# Nanobody substitutions against a Roadblock/LAMTOR2 domain-containing protein

The target is a bacterial Roadblock/LAMTOR2 domain-containing protein: MTFSELVQKLQKDYGLEAALVVTTDGLVVDAATASGTEIDAEAIAANAVSGLLMLEALGQEFASTPRQAIIEFDRHLVLVAPLDQDTALVLVAAGSANLGRLRLAVRRLGTLTSEATPSVSA

The starting nanobody, numbered sequentially along its chain: EVQLQASGGGLVQAGGSLRLSCAASGRTEEIAIVAWFRQAPGKEREFVTAILLELGLTSYTDSVKGRFTISRDNAKNTVYLEMNSLKPEDTAVYYCATAPYFDESRYTREDAYEYWGQGTQVTVSS

In silico complex, binder last:
Amino acid sequence: MTFSELVQKLQKDYGLEAALVVTTDGLVVDAATASGTEIDAEAIAANAVSGLLMLEALGQEFASTPRQAIIEFDRHLVLVAPLDQDTALVLVAAGSANLGRLRLAVRRLGTLTSEATPSVSA
Amino acid sequence: EVQLQASGGGLVQAGGSLRLSCAASGRTEEIAIVAWFRQAPGKEREFVTAILLELGLTSYTDSVKGRFTISRDNAKNTVYLEMNSLKPEDTAVYYCATAPYFDESRYTREDAYEYWGQGTQVTVSS
Repeated sequence: MTFSELVQKLQKDYGLEAALVVTTDGLVVDAATASGTEIDAEAIAANAVSGLLMLEALGQEFASTPRQAIIEFDRHLVLVAPLDQDTALVLVAAGSANLGRLRLAVRRLGTLTSEATPSVSA
Repeated sequence: EVQLQASGGGLVQAGGSLRLSCAASGRTEEIAIVAWFRQAPGKEREFVTAILLELGLTSYTDSVKGRFTISRDNAKNTVYLEMNSLKPEDTAVYYCATAPYFDESRYTREDAYEYWGQGTQVTVSS
């Protein structure tokens, strides 16, 4: 089970314009794009990671990390979520996409942030 | 909290088939991935297969590819392991396990899984 399989399945099942796994350095690890879509995956990756870093700084006010960021543009939706320690998921959908369904699917994949404190009783 | 019940083990001749079930109860909406592990006598527990529930993506260890099939029934909160063309080397206690998130680098390791079922014994005679 690989990131390549993950993005291909997400893109297909949700009719996304693009699904990307990106590094925390802003590099594309894997991508699936819809036929006929003109998306610059590298530019989206770099900008999405920059945005996520800004939101992580905001999360310091809550002693927390962001689980998902959703940006609605006029004709597009972009969802950014940490996936594991070194990677994030970036989804690009049409503005008419079912945001609730998409948000829930990403939640159920389980983004990387267990509150990774062991449950230890003194 | 998730509770898991593994069942369907038994004694079967080589070349035979069995179907294992892993029934989940409790907070089943928190389950992202279900895996089967097995432990043969005198060996460490090893990864067999997993399914990512939302997308239906699957993975298999090399020794079971083409013989074992993992599947899900979301309505019953149950995951199945269909085991065909069984070999004596498949003899083990089989465990199902779940985790609330997918970790691409760790999902084949025991320490990625939070909840474990009781094992079910599979014995394959020659």

All structures and binding changes here are computed predictions, not measurements.

## L52F, L57V, Y101I and Y107W

Binder L52 and L57 contact target M1 and nearby residues, Y101 meets target G110, and Y107 hydrogen-bonds to the M1 backbone. What happens when all four change shape?

The mutant ranks far worse than the starting design, which remains the reference. It cannot be placed reliably on the target, so contacts offer no explanation.

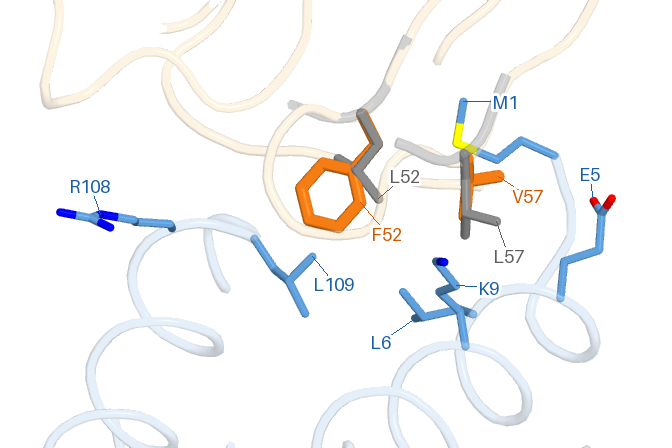
L57V and L52F are overlaid on the reference pose near target M1, L6 and L109, with old side chains gray, new ones orange and target residues blue. Each close-up shows one of several predicted models, with close polar atoms joined by dashes; the text counts only contacts that most of the models share.

## I51G, L52M, P100L and Y101R

Binder I51 grazes target M1, L52 contacts target M1 and L109, and P100 and Y101 lie by target G110. How does replacing them affect the prediction?

Predicted affinity is lower. Binder R101 reaches target D84, but M52 loses L109, G51 and L100 make only faint contact, and a hydrogen bond to target Y14 disappears. Flexible methionine may fill its space less well than leucine.

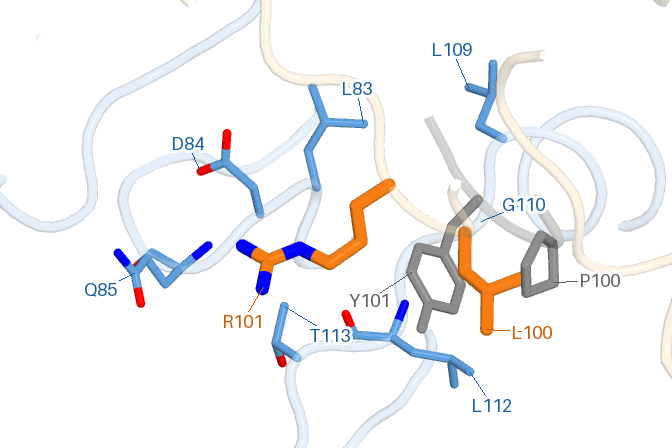
Y101R and P100L are shown near target D84, L109 and G110.

## L55F and Y101K

Binder L55 nestles among target L6, K9, L10 and L109, while Y101 meets target G110. How do an aromatic ring and a lysine fare?

The pair is predicted to be severely damaging, and no dependable pose emerges. Phenylalanine may crowd the target helix, though losing the tyrosine could matter as much.

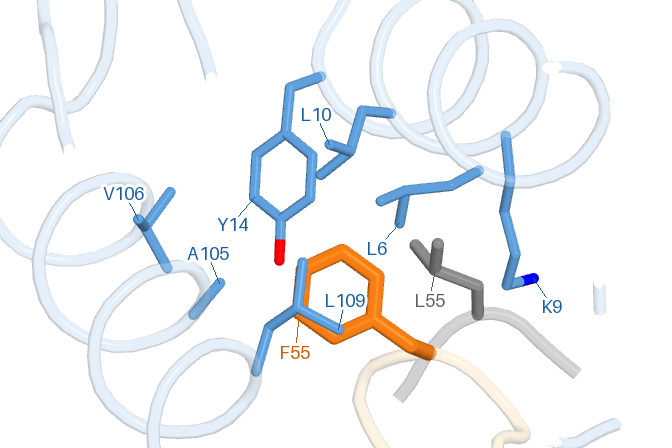
L55F is shown among target L6, K9, L10 and L109.

## A32T and Y101E

Binder A32 brushes target R108, L109 and G110, and Y101 rests against that same glycine. What follows from threonine and glutamate here?

This is a much poorer predicted binder. Its placement is too uncertain to show whether the branched threonine or the new charge is responsible.

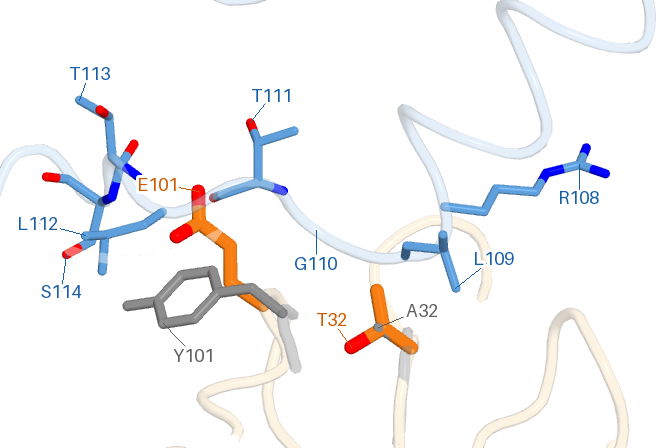
Y101E and A32T are overlaid on the reference pose beside target R108, L109 and G110.

## E54S and E104V

Binder E54 hydrogen-bonds to target Y14 and forms a salt bridge with target R108; binder E104 lies against target T2 and F3. What does removing both acids do?

The mutant is predicted to bind more tightly and becomes the reference. Binder S54 makes little contact, while V104 keeps F3. Binder A32 now rests against target R108, and P100 and Y101 gain hydrogen bonds to target R108 and R67, respectively. Valine plausibly suits the nonpolar F3 ring better than glutamate, although neither substitution is tested alone.

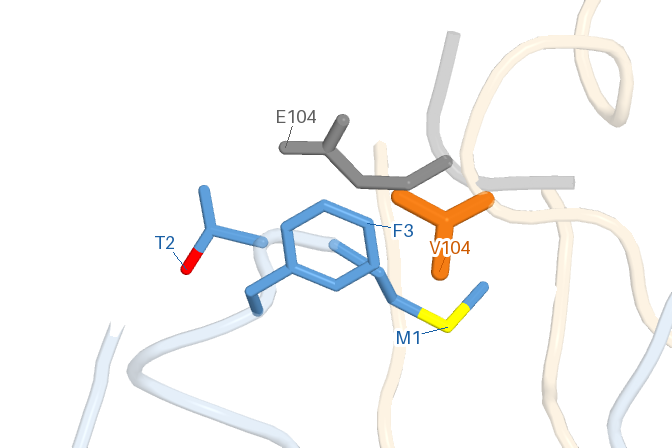
E104V is shown beside target M1, T2 and F3.

## P100I and Y101G

The backbone of binder P100 bonds to target R108, and Y101 engages target R67 and R108. How do isoleucine and glycine compare?

Predicted affinity is far lower, with no trustworthy pose. Removing both rings probably loosens CDR3, and glycine has no side chain to offer the arginines.

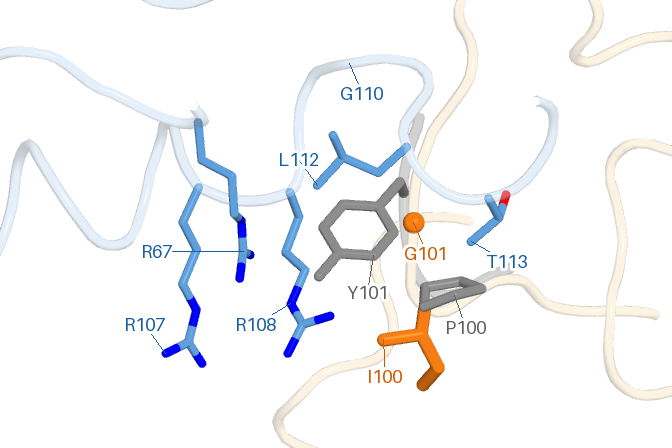
Y101G and P100I are overlaid on the reference pose near target R67 and R108.

## V104I and S105R

Binder V104 contacts target F3, while S105 only just reaches target D84. What comes of lengthening both side chains?

Together they are predicted to be advantageous, and both carry forward. Binder I104 spreads across target M1, T2 and F3, and R105 forms a salt bridge with D84. Broader packing and charge pairing apparently outweigh a lost backbone hydrogen bond between binder F102 and target G110.

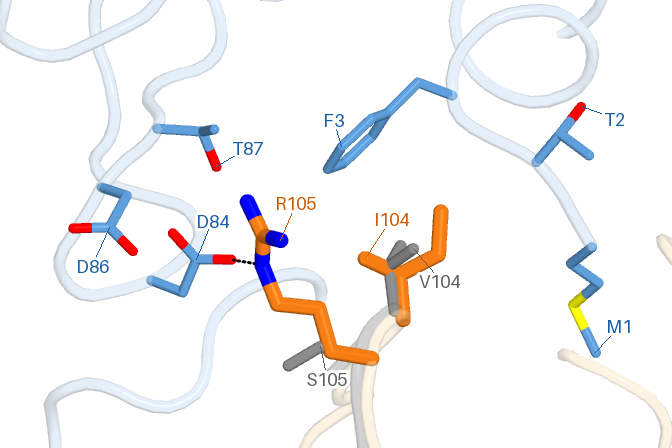
V104I and S105R are shown with target M1, T2, F3 and D84.

## A32V, S54H, S59D and Y107F

Binder A32 meets target R108, and S54 skims target A105 and L109. Binder S59 and Y107 contact target M1, the tyrosine by a hydrogen bond too. Where does this mutant rank?

It ranks worse than the reference. Binder F107, lacking a hydroxyl, loses the M1 bond, though D59 supplies one. Binder V32 and H54 both press against target R108, and their bulk may explain why P100 loses its bond to that residue.

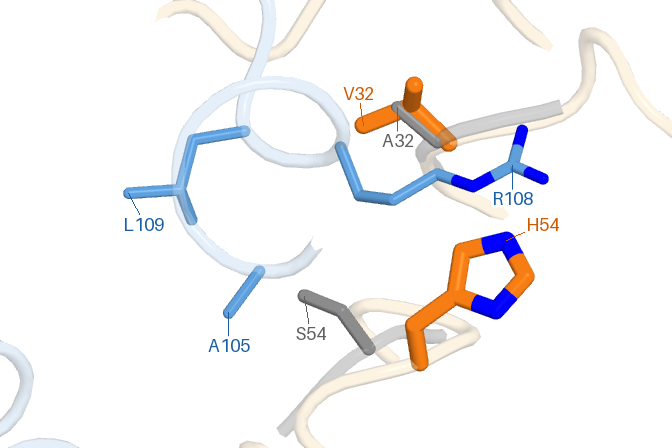
A32V and S54H are shown beside target A105, R108 and L109.

## L52D, T58Y, S59Y and R105F

Binder L52, S59 and, faintly, T58 touch target M1, while R105 pairs with target D84. What is the effect of an acid and three aromatics?

Binding is predicted to be much weaker, and the pose is unresolved. Likely costs include putting a charge beside methionine and removing the partner of D84.

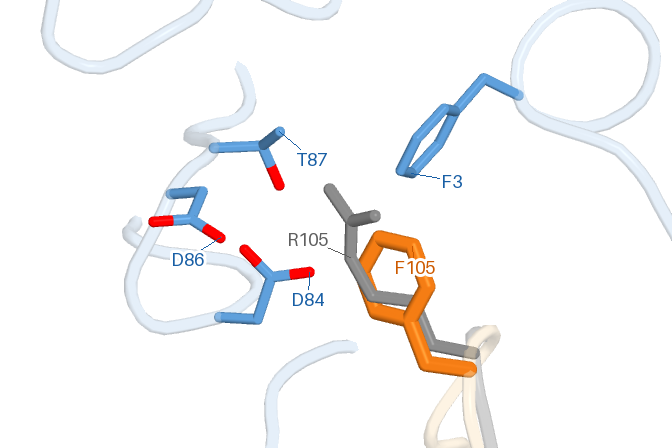
R105F is overlaid on the reference pose near target F3 and D84.

## E29D, S54E, Y107D and R109E

Binder E29 grazes target R108, S54 skims target A105 and L109, and Y107 bonds to the target M1 backbone. Binder R109 has no steady contact. How does an acidic set fare?

Predicted affinity is higher, making this the new reference. Binder D29 gains backbone hydrogen bonds with target R107 and R108, E54 lies against target L104 and A105, and binder D107 keeps the M1 bond. Binder E109 still lacks a partner, while I104 gains target L6 and R105 gains target F3.

The new bonds and packing may account for the gain. Because improved mutants both remove and restore E54, no clear preference emerges there.

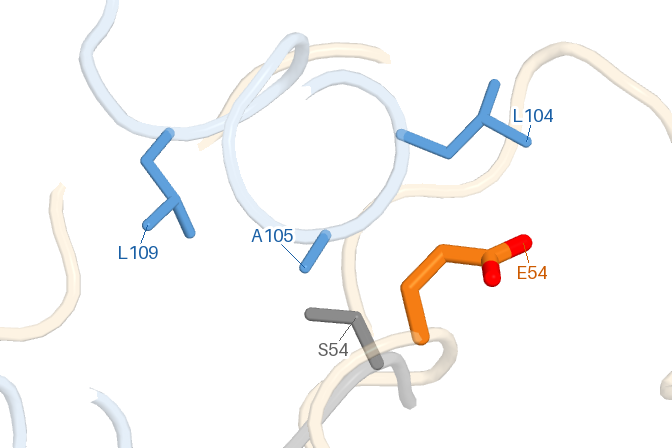
S54E is shown beside target L104, A105 and L109.

## L57E and Y101D

Binder L57 lies along target M1, E5 and K9, while Y101 contacts target R67, R108 and T113. What do two further acids bring?

The mutant ranks far worse and has no reliable pose. Glutamate may be repelled by target E5, and aspartate probably cannot replace a broad ring, even beside arginines.

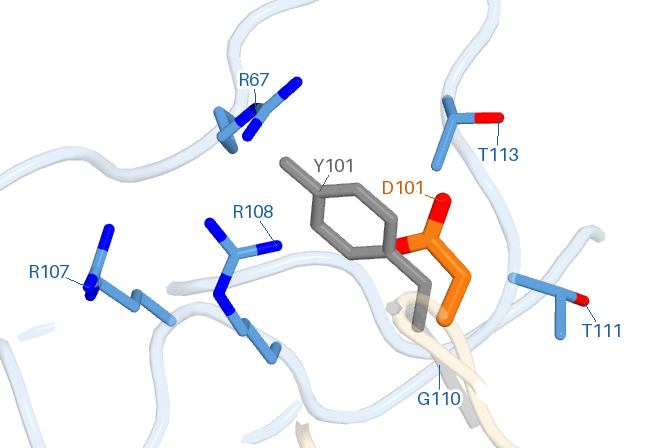
Y101D is overlaid on the reference pose near target R67, R108 and T113.

## Y101W and D107Y

Binder Y101 hydrogen-bonds to target R67, and D107 to the target M1 backbone. What if the first grows and the second reverts to tyrosine?

The result is a poorer predicted binder. Binder Y107 keeps the M1 bond, but W101, although still against the arginines, loses the R67 bond and contact with target T113. This suggests a role for the tyrosine hydroxyl at 101.

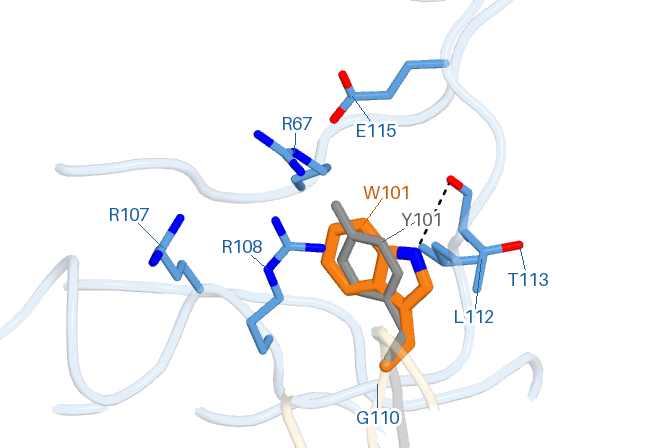
Y101W is shown with target R67, R108 and T113.

## E54Y and I104M

Binder E54 rests against target L104 and A105, and binder I104 against target M1, F3 and L6. How do tyrosine and methionine compare?

This mutant is predicted to bind more weakly. Binder Y54 loses A105, and M104 trades F3 for target T2. A branched hydrophobic side chain may fit the F3 ring better.

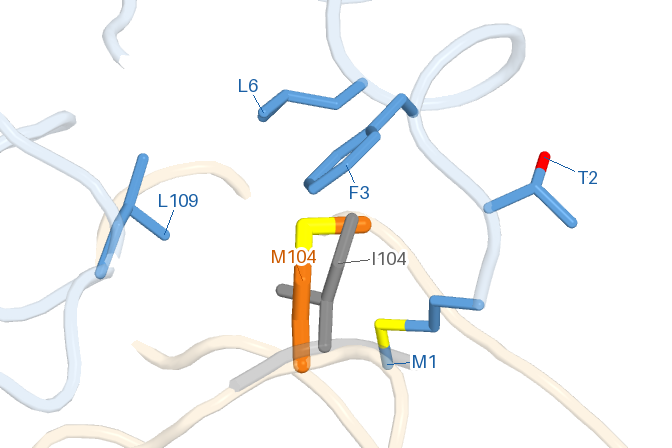
I104M is shown among target M1, T2, F3 and L6.

## E30W and A32W

Binder E30 and A32 both lean on target R108. What happens with tryptophan at each position?

Predicted affinity is much lower. Binder W32 spreads over target A105, V106, R108 and L109, but W30 scarcely reaches R108, and binder L52 loses target L109. The bulk may disturb neighboring packing, while an acid near the arginine is lost.

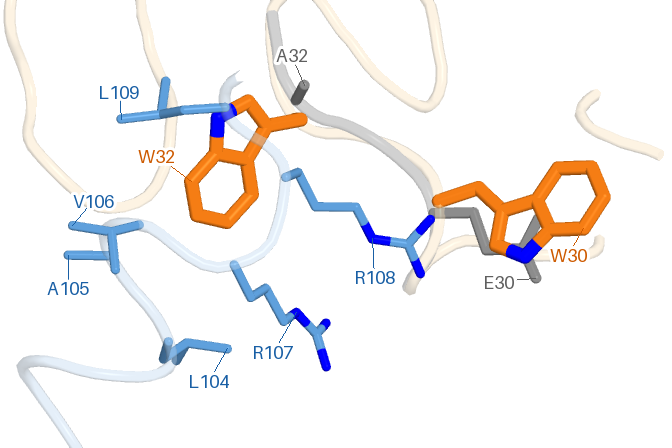
A32W and E30W are shown beside target A105, V106, R108 and L109.

## T58Y and P100D

Binder T58 brushes target M1, and P100 makes a backbone hydrogen bond to target R108. Does replacing them matter?

The pair is predicted to be damaging. Binder Y58 stays peripheral, D100 keeps the bond, and E30 gains a salt bridge with R108. However, binder D29 loses its R108 bond, and E54 and S59 lose target L104 and M1, respectively. Proline may help by holding the loop's shape.

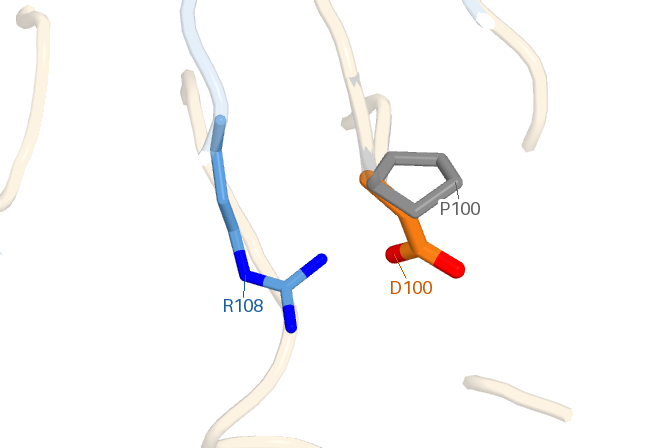
P100D is shown beside target R108.

## D29E, G56S, P100T and Y101H

Binder D29, P100 and Y101 share hydrogen bonding to target R107, R108 and R67, while G56 grazes target K9. How do these polar replacements fare?

They rank worse. Binder S56 remains marginal, E29 and T100 lose their backbone bonds, and H101 retains only R108. Weaker engagement of the arginines is the likely cause.

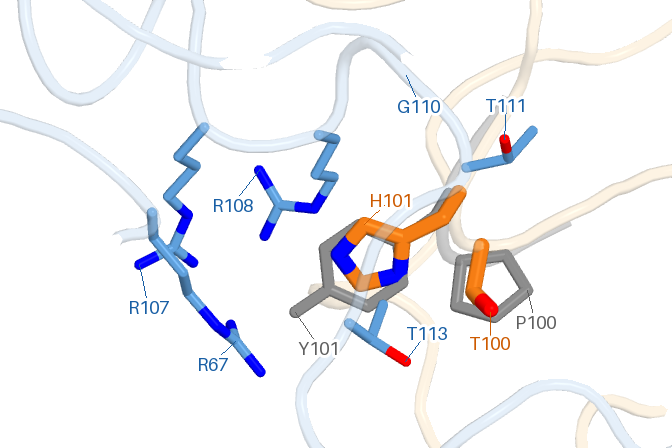
Y101H and P100T are shown near target R67, R107 and R108.

## A32D and L55D

Binder A32 touches target R108, and L55 touches target K9 and L10. What does aspartate do near these basic residues?

Much weaker binding is predicted, without a credible pose. The original contacts probably depend on nonpolar surfaces, including the hydrocarbon stems of lysine and arginine, which aspartate matches poorly.

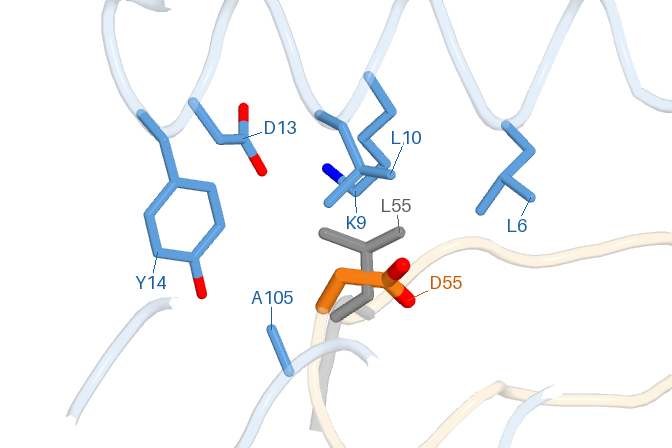
L55D is overlaid on the reference pose near target K9, L10 and D13.

## D29E and R105Y

Binder D29 bonds to target R107 and R108, while binder R105 contacts target F3 and pairs with target D84. What follows from a longer acid and a neutral ring?

The mutant ranks far worse, so the reference stands. Binder E29 keeps only the R108 bond, and Y105 retains F3 without the salt bridge. The missing charge pair is a plausible cost, though it is not isolated.

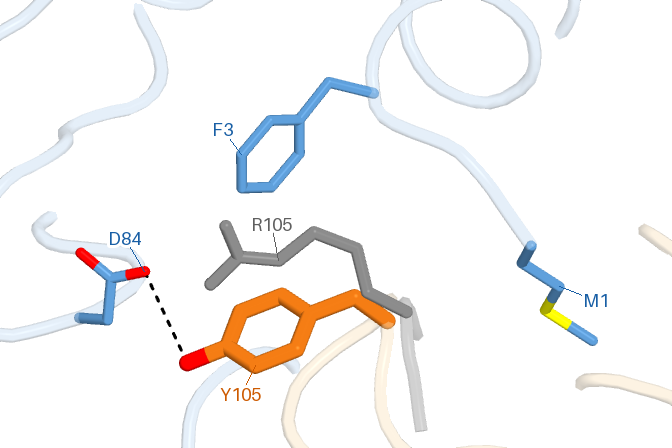
R105Y is shown with target M1, F3 and D84.

## What this target wants from a binder

The best design carries E29D, E104I, S105R, Y107D and R109E, and ranks far better than the start: EVQLQASGGGLVQAGGSLRLSCAASGRTDEIAIVAWFRQAPGKEREFVTAILLELGLTSYTDSVKGRFTISRDNAKNTVYLEMNSLKPEDTAVYYCATAPYFDIRRDTEEDAYEYWGQGTQVTVSS

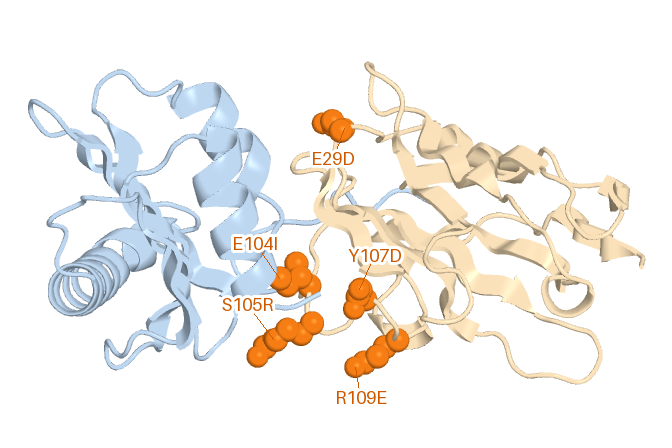
The whole final complex shows the target in pale blue and the binder in pale orange, with side chains that differ from the start as orange spheres.

Around target M1 and the first helix, the predictions favor medium-sized aliphatic side chains: leucine at binder 52, 55 and 57, and isoleucine at 104. They also favor arginine at binder 105 to pair with target D84, and a side chain at binder 107, such as aspartate, that can hydrogen-bond to the M1 backbone.

Around target R67, R107 and R108, they favor aspartate at binder 29, a small alanine at 32, proline at 100 and tyrosine at 101. Every mutant that replaces A32, P100 or Y101 ranks worse, although always with other substitutions present, so these preferences remain inferences.

The predictions argue against acids at the three leucine positions, added bulk at binder 30 and 32, and aromatics in place of binder R105.